# Antibody Fv against a eukaryotic glutaredoxin domain-containing protein

Target sequence: MEAAQKKAQALIDENAVMIFSKSYCPYCRDAKSVFSTRDVKYKAVELNQMDDGDDIQDALQKMTGQRTVPNIFIGGTHIGGSSDLNNVVSSGKDGKSIDVLLKEAGAL

Starting heavy (HC) and light (LC) chains, each numbered sequentially: VH: EVQLVQSGAEVKKPGSSVKVSCKASGYTPKYSSMHWVRQAPGQGLEWIGEIYLYDDDTNYNQKFKDRATLTVDKSTSTAYMELSSLRSEDTAVYYCARYDFDEGKETAMAIWGQGTLVTVSS VL: DIQMTQSPSSVSASVGDRVTITCKASQGVGRDRAWYQQKPGKSPKLLIYAGNNLQSGVPSRFSDSGSGTDFTLTISSLQPEDFATYFCQQNYGNVYTFGGGTKVEIK

A model of the two together, with the target as the first chain:
């Protein structure tokens, strides 16, 4: 748990857009496409391909309340899943558009 | 209600192929996959592979990669599993099972076909 | 591939007994696991998914507990209709795997 939480936090901190993903998940593919169609660089890790993937999911649940994938962060801010990302695209988050969030994270 | 109905039992000779069908009725979600699982007599369950019903992408158990072919005909809501170069150890009941992807929830294979017995004998 | 070791291979028990069936995964699967019941001549039936989520129509005497590497199906008070073979399954990896099965026989 402590090692997985440190690893998850490091990934979140090191990347403007961080997606915790599973390679077979079509909602994860949808989330990635939001960024790729904007030419925005993102980091994704495929938890189903990692020995510590379940520990990372447990840590993310403790850190955010969300265990499911995709689990998305922009500039260290927890966005949520695919549906939450689509809501941010359409309506923003906390009064900020997705473009503002991406610019603040250094991804634009 | 959602049902998966499979084709009938088959008796095959070694070296031949079999193609088992699995017809879905009822609701089909935006994202789902059809899995194929077999069970030899008196044995456990063995996963063969899956096909994603919306884009036809496939994912095979490496053991079957060179002999199994999964397809779907969306116009008839029917998935197919073809297994070639049959051997006696391929004698089993073959099941289709649907894995529905539900955004924000964990899911599992909840909907199973009735099974199709394939007997491979000389 | 994630290997699933299920034990015991069989158990003989009386109505009302508590029965436990254990699965060990070769690496952590988190809550991406399921339990199936299979009666002779029938398809597998989903009992529990995503950790301890009971499928609709499944009695509350069935439960899942444990970690992503060592998890247990418990039948708290065995009933005559629970005579069956039980399988664990993981869905965390790209390859789906099942445990070897546990046959529960009613004395």
């Amino acid at each position: 748990m402590e090692a997985a939480q440190k690893k998850a936090q490091a990934l979140i901190d090191e990347n403007a857009v961080m997606i915790f993903s599973k390679s077979y998940c079509p909602y994860c593919r949808d989330a990635k496409s939001v960024f790729s169609t904007r030419d925005v660089k993102y980091k994704a890790v495929e938890l189903n391909q990692m020995d510590d993937g379940d520990d990372i999911q447990d840590a993310l649940q403790k850190m955010t309340g969300q265990r499911t994938v995709p689990n998305i962060f922009i500039g260290g801010t927890h966005i949520g899943g695919s549906s939450d990302l689509n809501n941010v695209v359409s309506s923003g988050k906390d009064g900020k558009s997705i473009d503002v969030l991406l610019k603040e994270a250094g991804a634009l | 209600e959602v049902q998966l109905v499979q084709s009938g039992a088959e008796v095959k000779k070694p070296g031949s192929s079999v193609k088992v069908s699995c017809k879905a009725s009822g609701y089909t979600p935006k994202y789902s996959s059809m899995h194929w699982v077999r069970q030899a007599p008196g044995q456990g369950l063995e996963w063969i592979g899956e096909i994603y019903l919306y884009d036809d992408d496939t994912n095979y158990n490496q053991k079957f990669k060179d002999r199994a072919t999964l397809t779907v005909d969306k116009s008839t809501s029917t998935a197919y599993m073809e297994l070639s170069s049959l051997r006696s150890e391929d004698t089993a009941v073959y099941y289709c099972a649907r894995y529905d992807f539900d955004e924000g929830k964990e899911t599992a294979m909840a909907i199973w076909g009735q099974g199709t017995l394939v007997t491979v004998s000389s | 591939d994630i290997q699933m070791t299920q034990s015991p291979s069989s158990v003989s028990a009386s109505v009302g007994d508590r029965v436990t069936i254990t699965c060990k995964a070769s690496q952590g699967v988190g809550r991406d696991r399921a339990w199936y019941q299979q009666k002779p001549g029938k398809s597998p039936k989903l009992l529990i998914y995503a950790g301890n989520n009971l499928q609709s129509g499944v009695p509350s005497r069935f439960s899942d507990s444990g970690s992503g590497t060592d998890f247990t199906l418990t039948i708290s008070s065995l009933q005559p209709e629970d005579f069956a073979t039980y399988f664990c399954q993981q869905n965390y990896g790209n390859v789906y795997t099942f445990g070897g099965g546990t046959k529960v026989e009613i004395k």

All structures and binding changes were computed, not measured in the lab.

## The LC loops and HC CDR3

What HC T107G with LC Y92F produced was unaltered predicted binding. LC Tyr92 had hydrogen-bonded to the backbone of target Leu47 and Gly53. Phenylalanine, lacking the hydroxyl, packed against target Asn48, Gly53 and Asp54, perhaps compensating. HC position 107 made no stable contact either way. The starting design remained the parent.

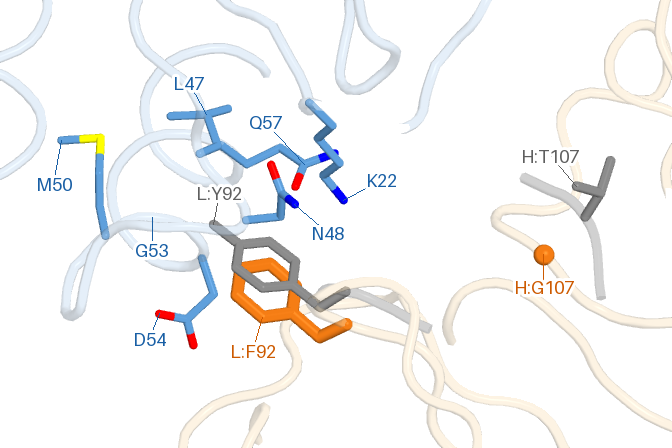
LC Y92F and HC T107G (old side chains gray, new orange), with target residues including Leu47, Asn48 and Gly53 in blue. Here and below, any dashes link polar atoms that lie close in one sampled model; the discussion ignores those that don't recur across predictions.

The effect of LC V29L on predicted affinity was negligible. Valine had no lasting contact and the longer leucine only grazed target Asn48, so the interface gained little. The parent stood.

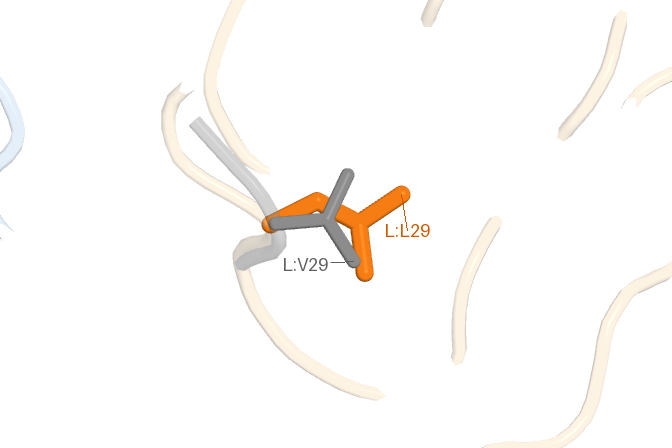
LC V29L, with the old binder overlaid on the new pose and no target residue close enough to draw.

With HC E103T and LC D32R, affinity was expected to decrease. HC Glu103 had contacted target Tyr27 and Ser83, and LC Asp32 had formed a salt bridge with target Lys22. The mutant could not be placed reliably. Arginine facing lysine may have been repulsive, though neither mutation was isolated.

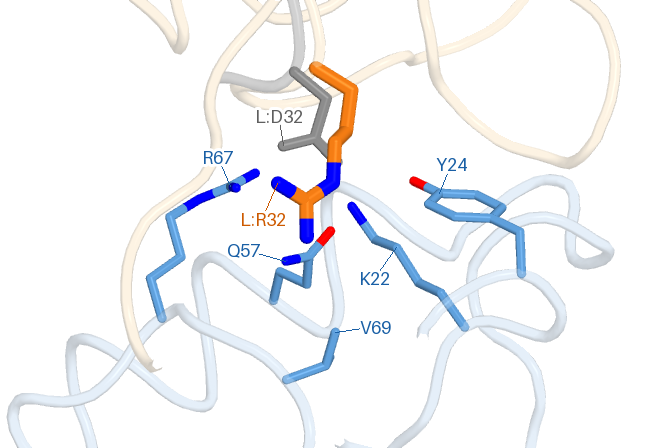
LC D32R overlaid on the parent's pose, near target Lys22, Tyr24 and Arg67.

## HC contacts around target Pro26 and Tyr27

We looked at HC Y52H with HC Y54T, and the predicted call was no change in binding. The tyrosines' packing and hydrogen bonds, involving target Tyr24, Pro26 and Arg29, disappeared. The pose shifted and LC Asp32 met target Asn48, possibly offsetting the loss. The parent was retained.

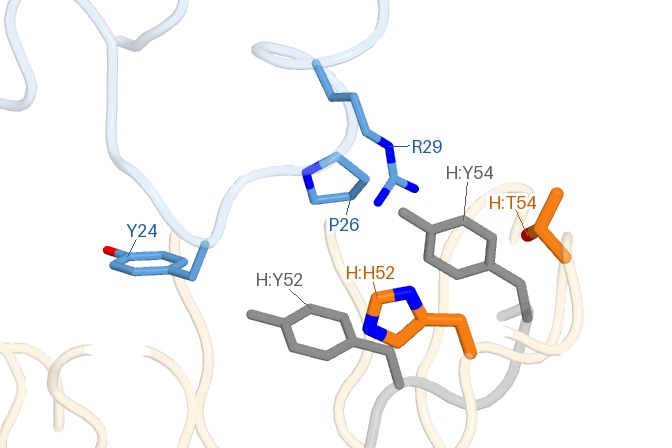
HC Y52H and Y54T beside target Tyr24, Pro26 and Arg29.

For the HC Y31I, HC E103H and LC Q27L mutant, we expected weaker binding than the parent's. No dependable pose emerged. HC Tyr31 had lain against target Pro26, Tyr27 and Asp30 and hydrogen-bonded to Asp30. Isoleucine has neither ring nor hydroxyl, a plausible cause, although the other mutations could have contributed.

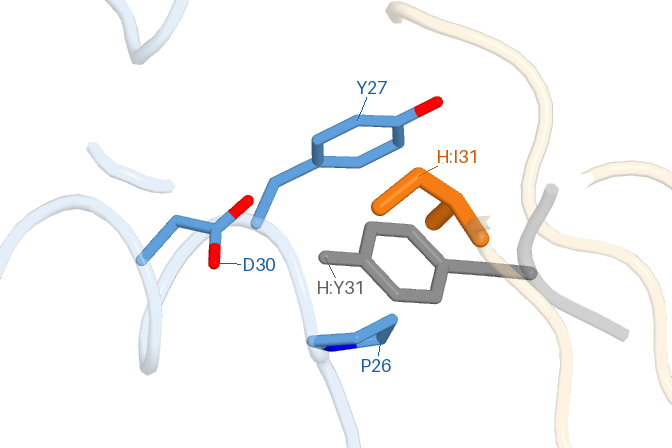
HC Y31I beside target Pro26, Tyr27 and Asp30.

HC E103H with LC Q27H produced essentially unaltered modelled binding. HC His103 still packed against target Tyr27 and hydrogen-bonded to Ser83, while LC His27 turned a marginal contact with target Asp51 into a hydrogen bond. Neither was kept, but their tolerance pointed away from E103H as the previous mutant's problem.

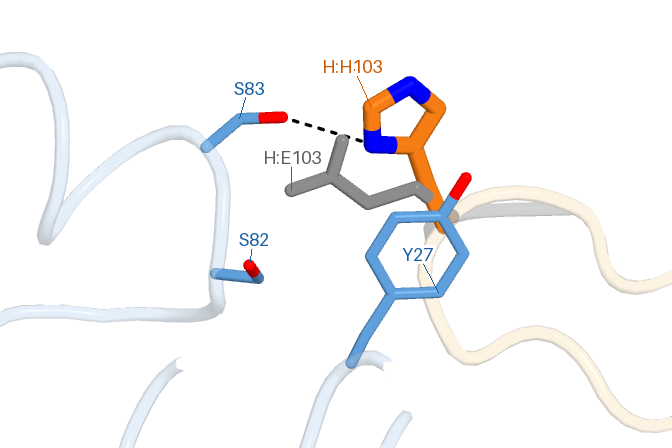
HC E103H beside target Tyr27, Ser82 and Ser83.

The predicted effect of HC Y31L with HC F101W on affinity was detrimental. Both original rings had rested on target Pro26, and the mutant's placement was uncertain. Losing the tyrosine's bond to target Asp30, or crowding the site with tryptophan, could have been responsible.

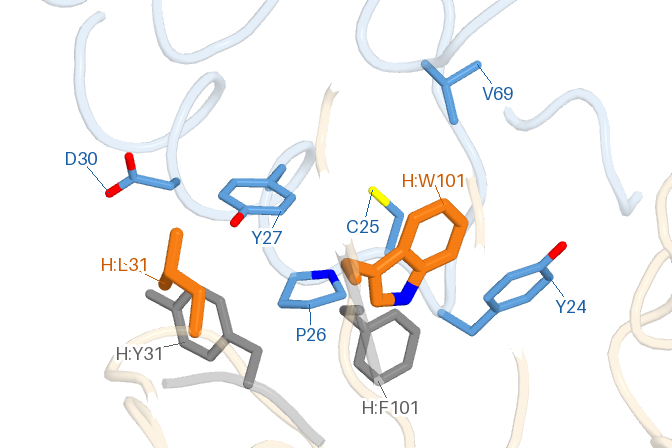
HC Y31L and F101W around target Pro26, Tyr27 and Asp30.

With HC Y31V and HC Y52F, affinity was predicted to fall. Both mutations removed hydroxyls where the parent had hydrogen bonds, to target Asp30 and the Tyr24 backbone respectively, and no credible pose resulted. Since HC Tyr52 had been replaceable earlier, losing HC Tyr31 was the likelier cause.

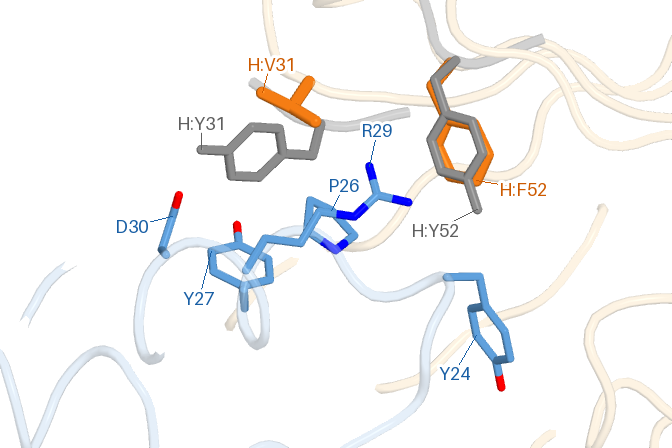
HC Y31V and Y52F overlaid on the parent's pose, near target Tyr24, Pro26 and Asp30.

## The rim around target Tyr24 and Asn48

We looked at HC D102E with LC N94D, and the predicted call was enhanced binding. HC position 102 only brushed target Tyr27 before and after, while the faint contacts of LC position 94 narrowed to target Ser23. These hardly explained the gain, though a salt bridge appeared between HC Lys30 and target Asp30. This mutant became the parent.

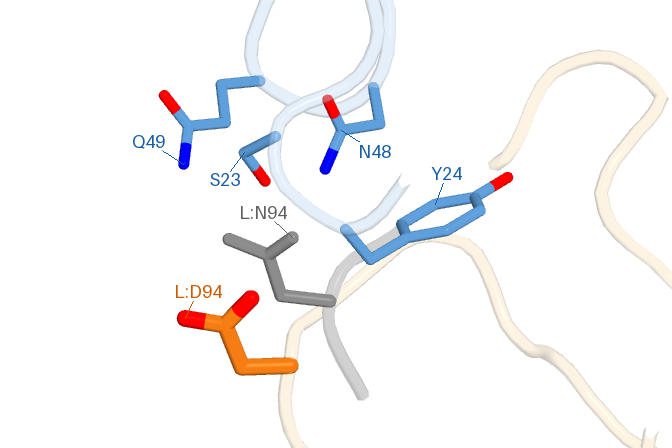
LC N94D beside target Ser23, Tyr24, Asn48 and Gln49.

For HC Y99R with LC G30N, we expected stronger binding than the parent's. HC Arg99 packed against target Tyr24, which tyrosine had scarcely reached. LC Asn30 put an amide where glycine had no side chain, bonding to the backbone of target Leu47 and Met50 and resting on Asp54. HC Asp57 gained a salt bridge to target Arg29 as HC Lys30 lost its own. Both mutations were carried forward, their shares unresolved.

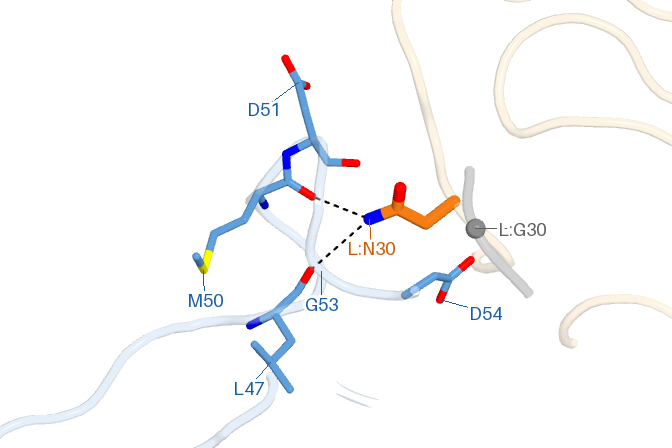
LC G30N beside target Leu47, Met50 and Asp54.

What HC Y54N produced was tighter predicted binding. Asparagine gave up the tyrosine's contact with target Pro26, and HC Tyr52 packed there instead, suggesting that the smaller residue made room for its neighbour. It joined the parent.

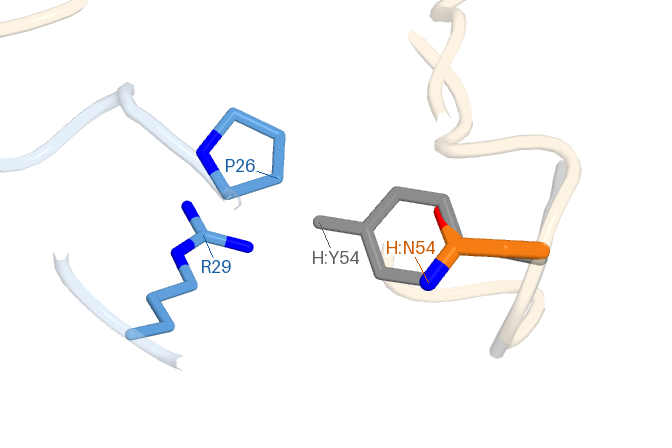
HC Y54N beside target Pro26 and Arg29.

## The CDR3 loops and their neighbours

The computed effect of HC T107V, LC R33Y and LC N91H on affinity was detrimental. LC His91 packed against target Tyr24, which asparagine had only skimmed, and the other two positions had no stable contact. However, HC Glu103 lost its packing against target Ser83, and LC Gly93 its backbone hydrogen bond to target Asn48, perhaps outweighing the gain.

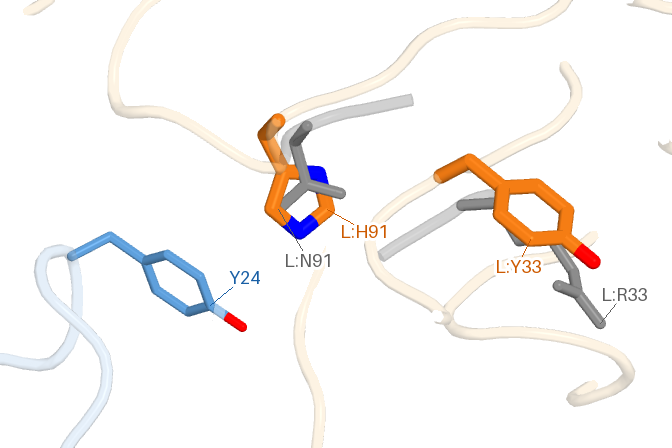
LC N91H and R33Y with target Tyr24.

With LC D94E, affinity was expected to decrease. The longer side chain hydrogen-bonded to target Gln49 instead of Ser23, and the bond between LC Gly93 and target Asn48 was again lost. As charge was unchanged, reach probably mattered.

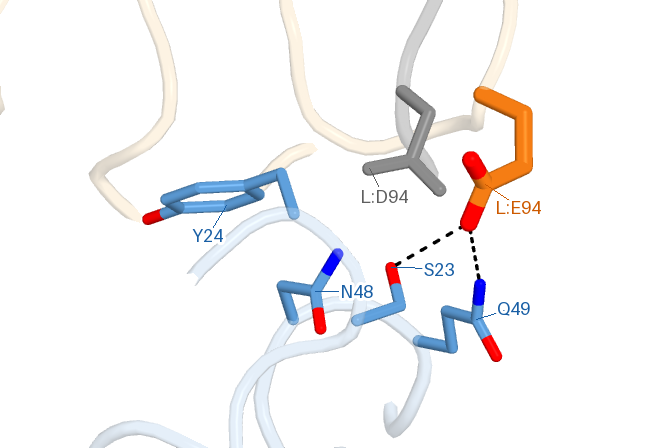
LC D94E beside target Ser23, Asn48 and Gln49.

We looked at HC G104D, T107V and A108D together, and the predicted call was reduced binding. HC Asp104, like glycine, merely grazed target Thr68, and the other two made no lasting contact. The added carboxylates thus found no partner, and LC Gly93 again lost its bond to target Asn48; either may have cost affinity.

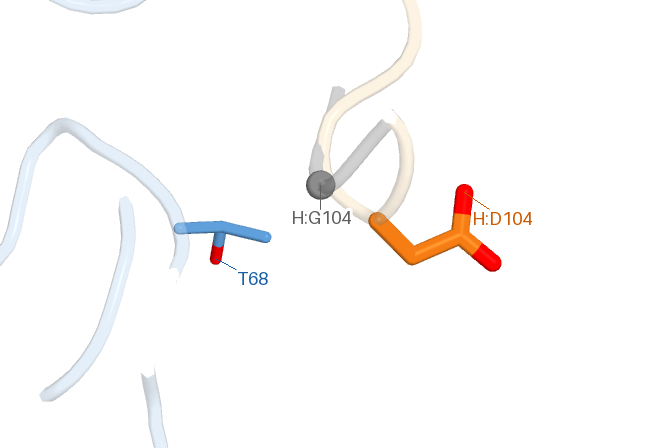
HC G104D near target Thr68.

For HC G104D with LC R33Y and LC N91H, we expected stronger binding than the parent's. This time HC Asp104 packed against target Gly81 and Ser82 and hydrogen-bonded to the Ser82 and Ser83 backbone and the Ser83 side chain. These serines begin a helix, where free backbone amides suit a carboxylate, apparently despite nearby target Asp84. HC Glu103 traded its bonds to that backbone for target Ser82 and Asn86 side chains. The LC His91 backbone bonded to target Tyr24, while LC Tyr33 had no steady contact.

This mutant became the parent. Its mutations had all appeared in weaker-predicted mutants containing HC T107V, so either that valine was harmful or they worked only in combination.

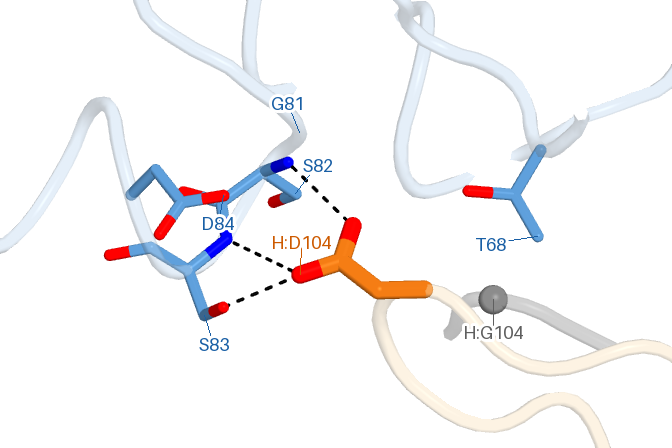
HC G104D with target Gly81, Ser82, Ser83 and Asp84.

## LC CDR1 and the HC CDR3 tip

What HC D104G with LC G28T produced was far weaker predicted binding. The aspartate's bonds to the helix vanished and the pose shifted. LC Thr28 packed against target Asp51, whereas glycine had only brushed target Asp54. Either mutation could have driven the loss.

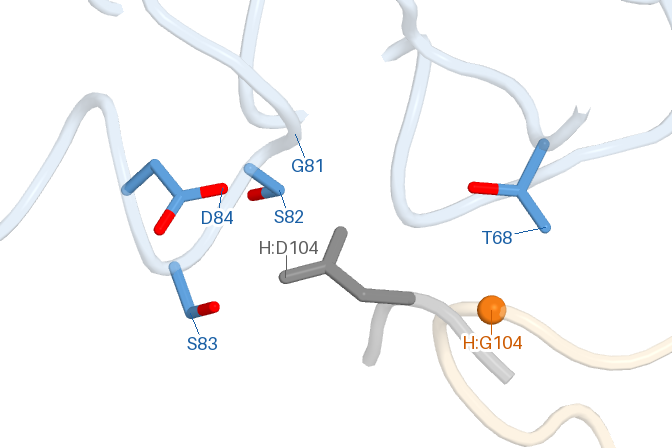
HC D104G with target Thr68, Ser82 and Ser83.

The effect of LC G28E on predicted affinity was strongly detrimental. Glutamate lay against target Asp51, while across the interface HC Glu103 lost its bonds to target Ser82 and Asn86. Charge repulsion was possible, but neutral threonine had also accompanied a large loss, suggesting that the loop needed glycine's small size or flexibility.

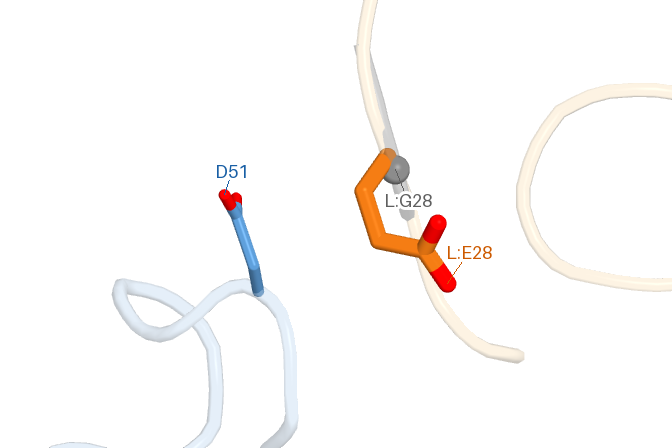
LC G28E near target Asp51, with the old binder overlaid on the new pose.

With HC E106L and LC D32Q, affinity was expected to drop sharply. The neutral replacements could not keep the salt bridges to target Arg67 and Lys22 respectively, and no reliable pose was found. At least one of those pairings was probably important.

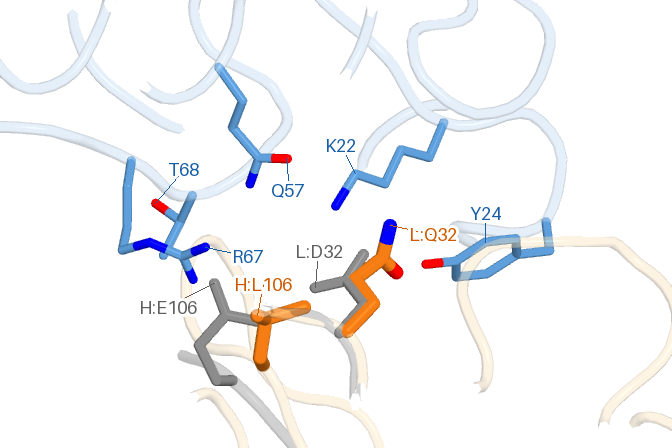
HC E106L and LC D32Q overlaid on the parent's pose, near target Lys22 and Arg67.

## The whole interface

The best design carried HC Y54N, Y99R, D102E and G104D with LC G30N, R33Y, N91H and N94D. It was predicted to bind far better than the start, through a confidently modelled interface.

Final sequences: VH: EVQLVQSGAEVKKPGSSVKVSCKASGYTPKYSSMHWVRQAPGQGLEWIGEIYLNDDDTNYNQKFKDRATLTVDKSTSTAYMELSSLRSEDTAVYYCARRDFEEDKETAMAIWGQGTLVTVSS VL: DIQMTQSPSSVSASVGDRVTITCKASQGVNRDYAWYQQKPGKSPKLLIYAGNNLQSGVPSRFSDSGSGTDFTLTISSLQPEDFATYFCQQHYGDVYTFGGGTKVEIK

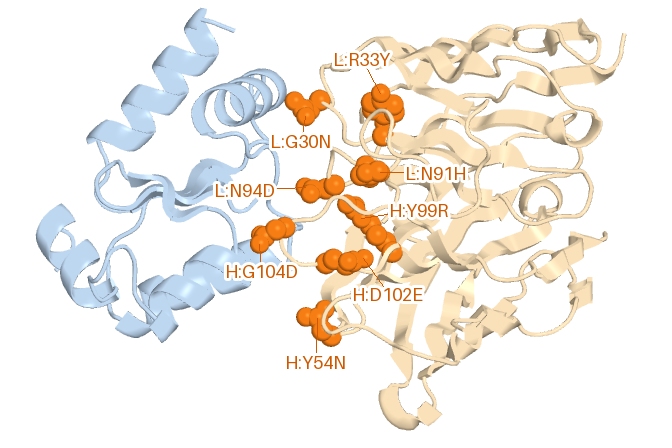
The final complex, with the target pale blue, the binder pale orange and side chains that differ from the start as orange spheres.

The predictions favored aromatic cover for target Pro26 and Tyr27, from HC Tyr31 in particular, supported by HC Phe101 and Tyr52, with the smaller asparagine at HC 54. Around this they favored acids facing the target's basic residues: LC Asp32 for Lys22, HC Glu106 for Arg67, and HC Asp55 and Asp57 for Arg29. Short polar side chains suited the hydrogen-bonding sites, with HC Asp104 at target Ser82 and Ser83, LC Asp94 at target Ser23, and LC Asn30 near target Asp54, although each arrived alongside other mutations.

The predictions disfavored replacing LC Gly28 or lengthening LC Asp94. On the evidence of combined mutants only, they also disfavored aliphatic residues at HC 31, valine at HC 107, and removing the acids that faced target Lys22 and Arg67.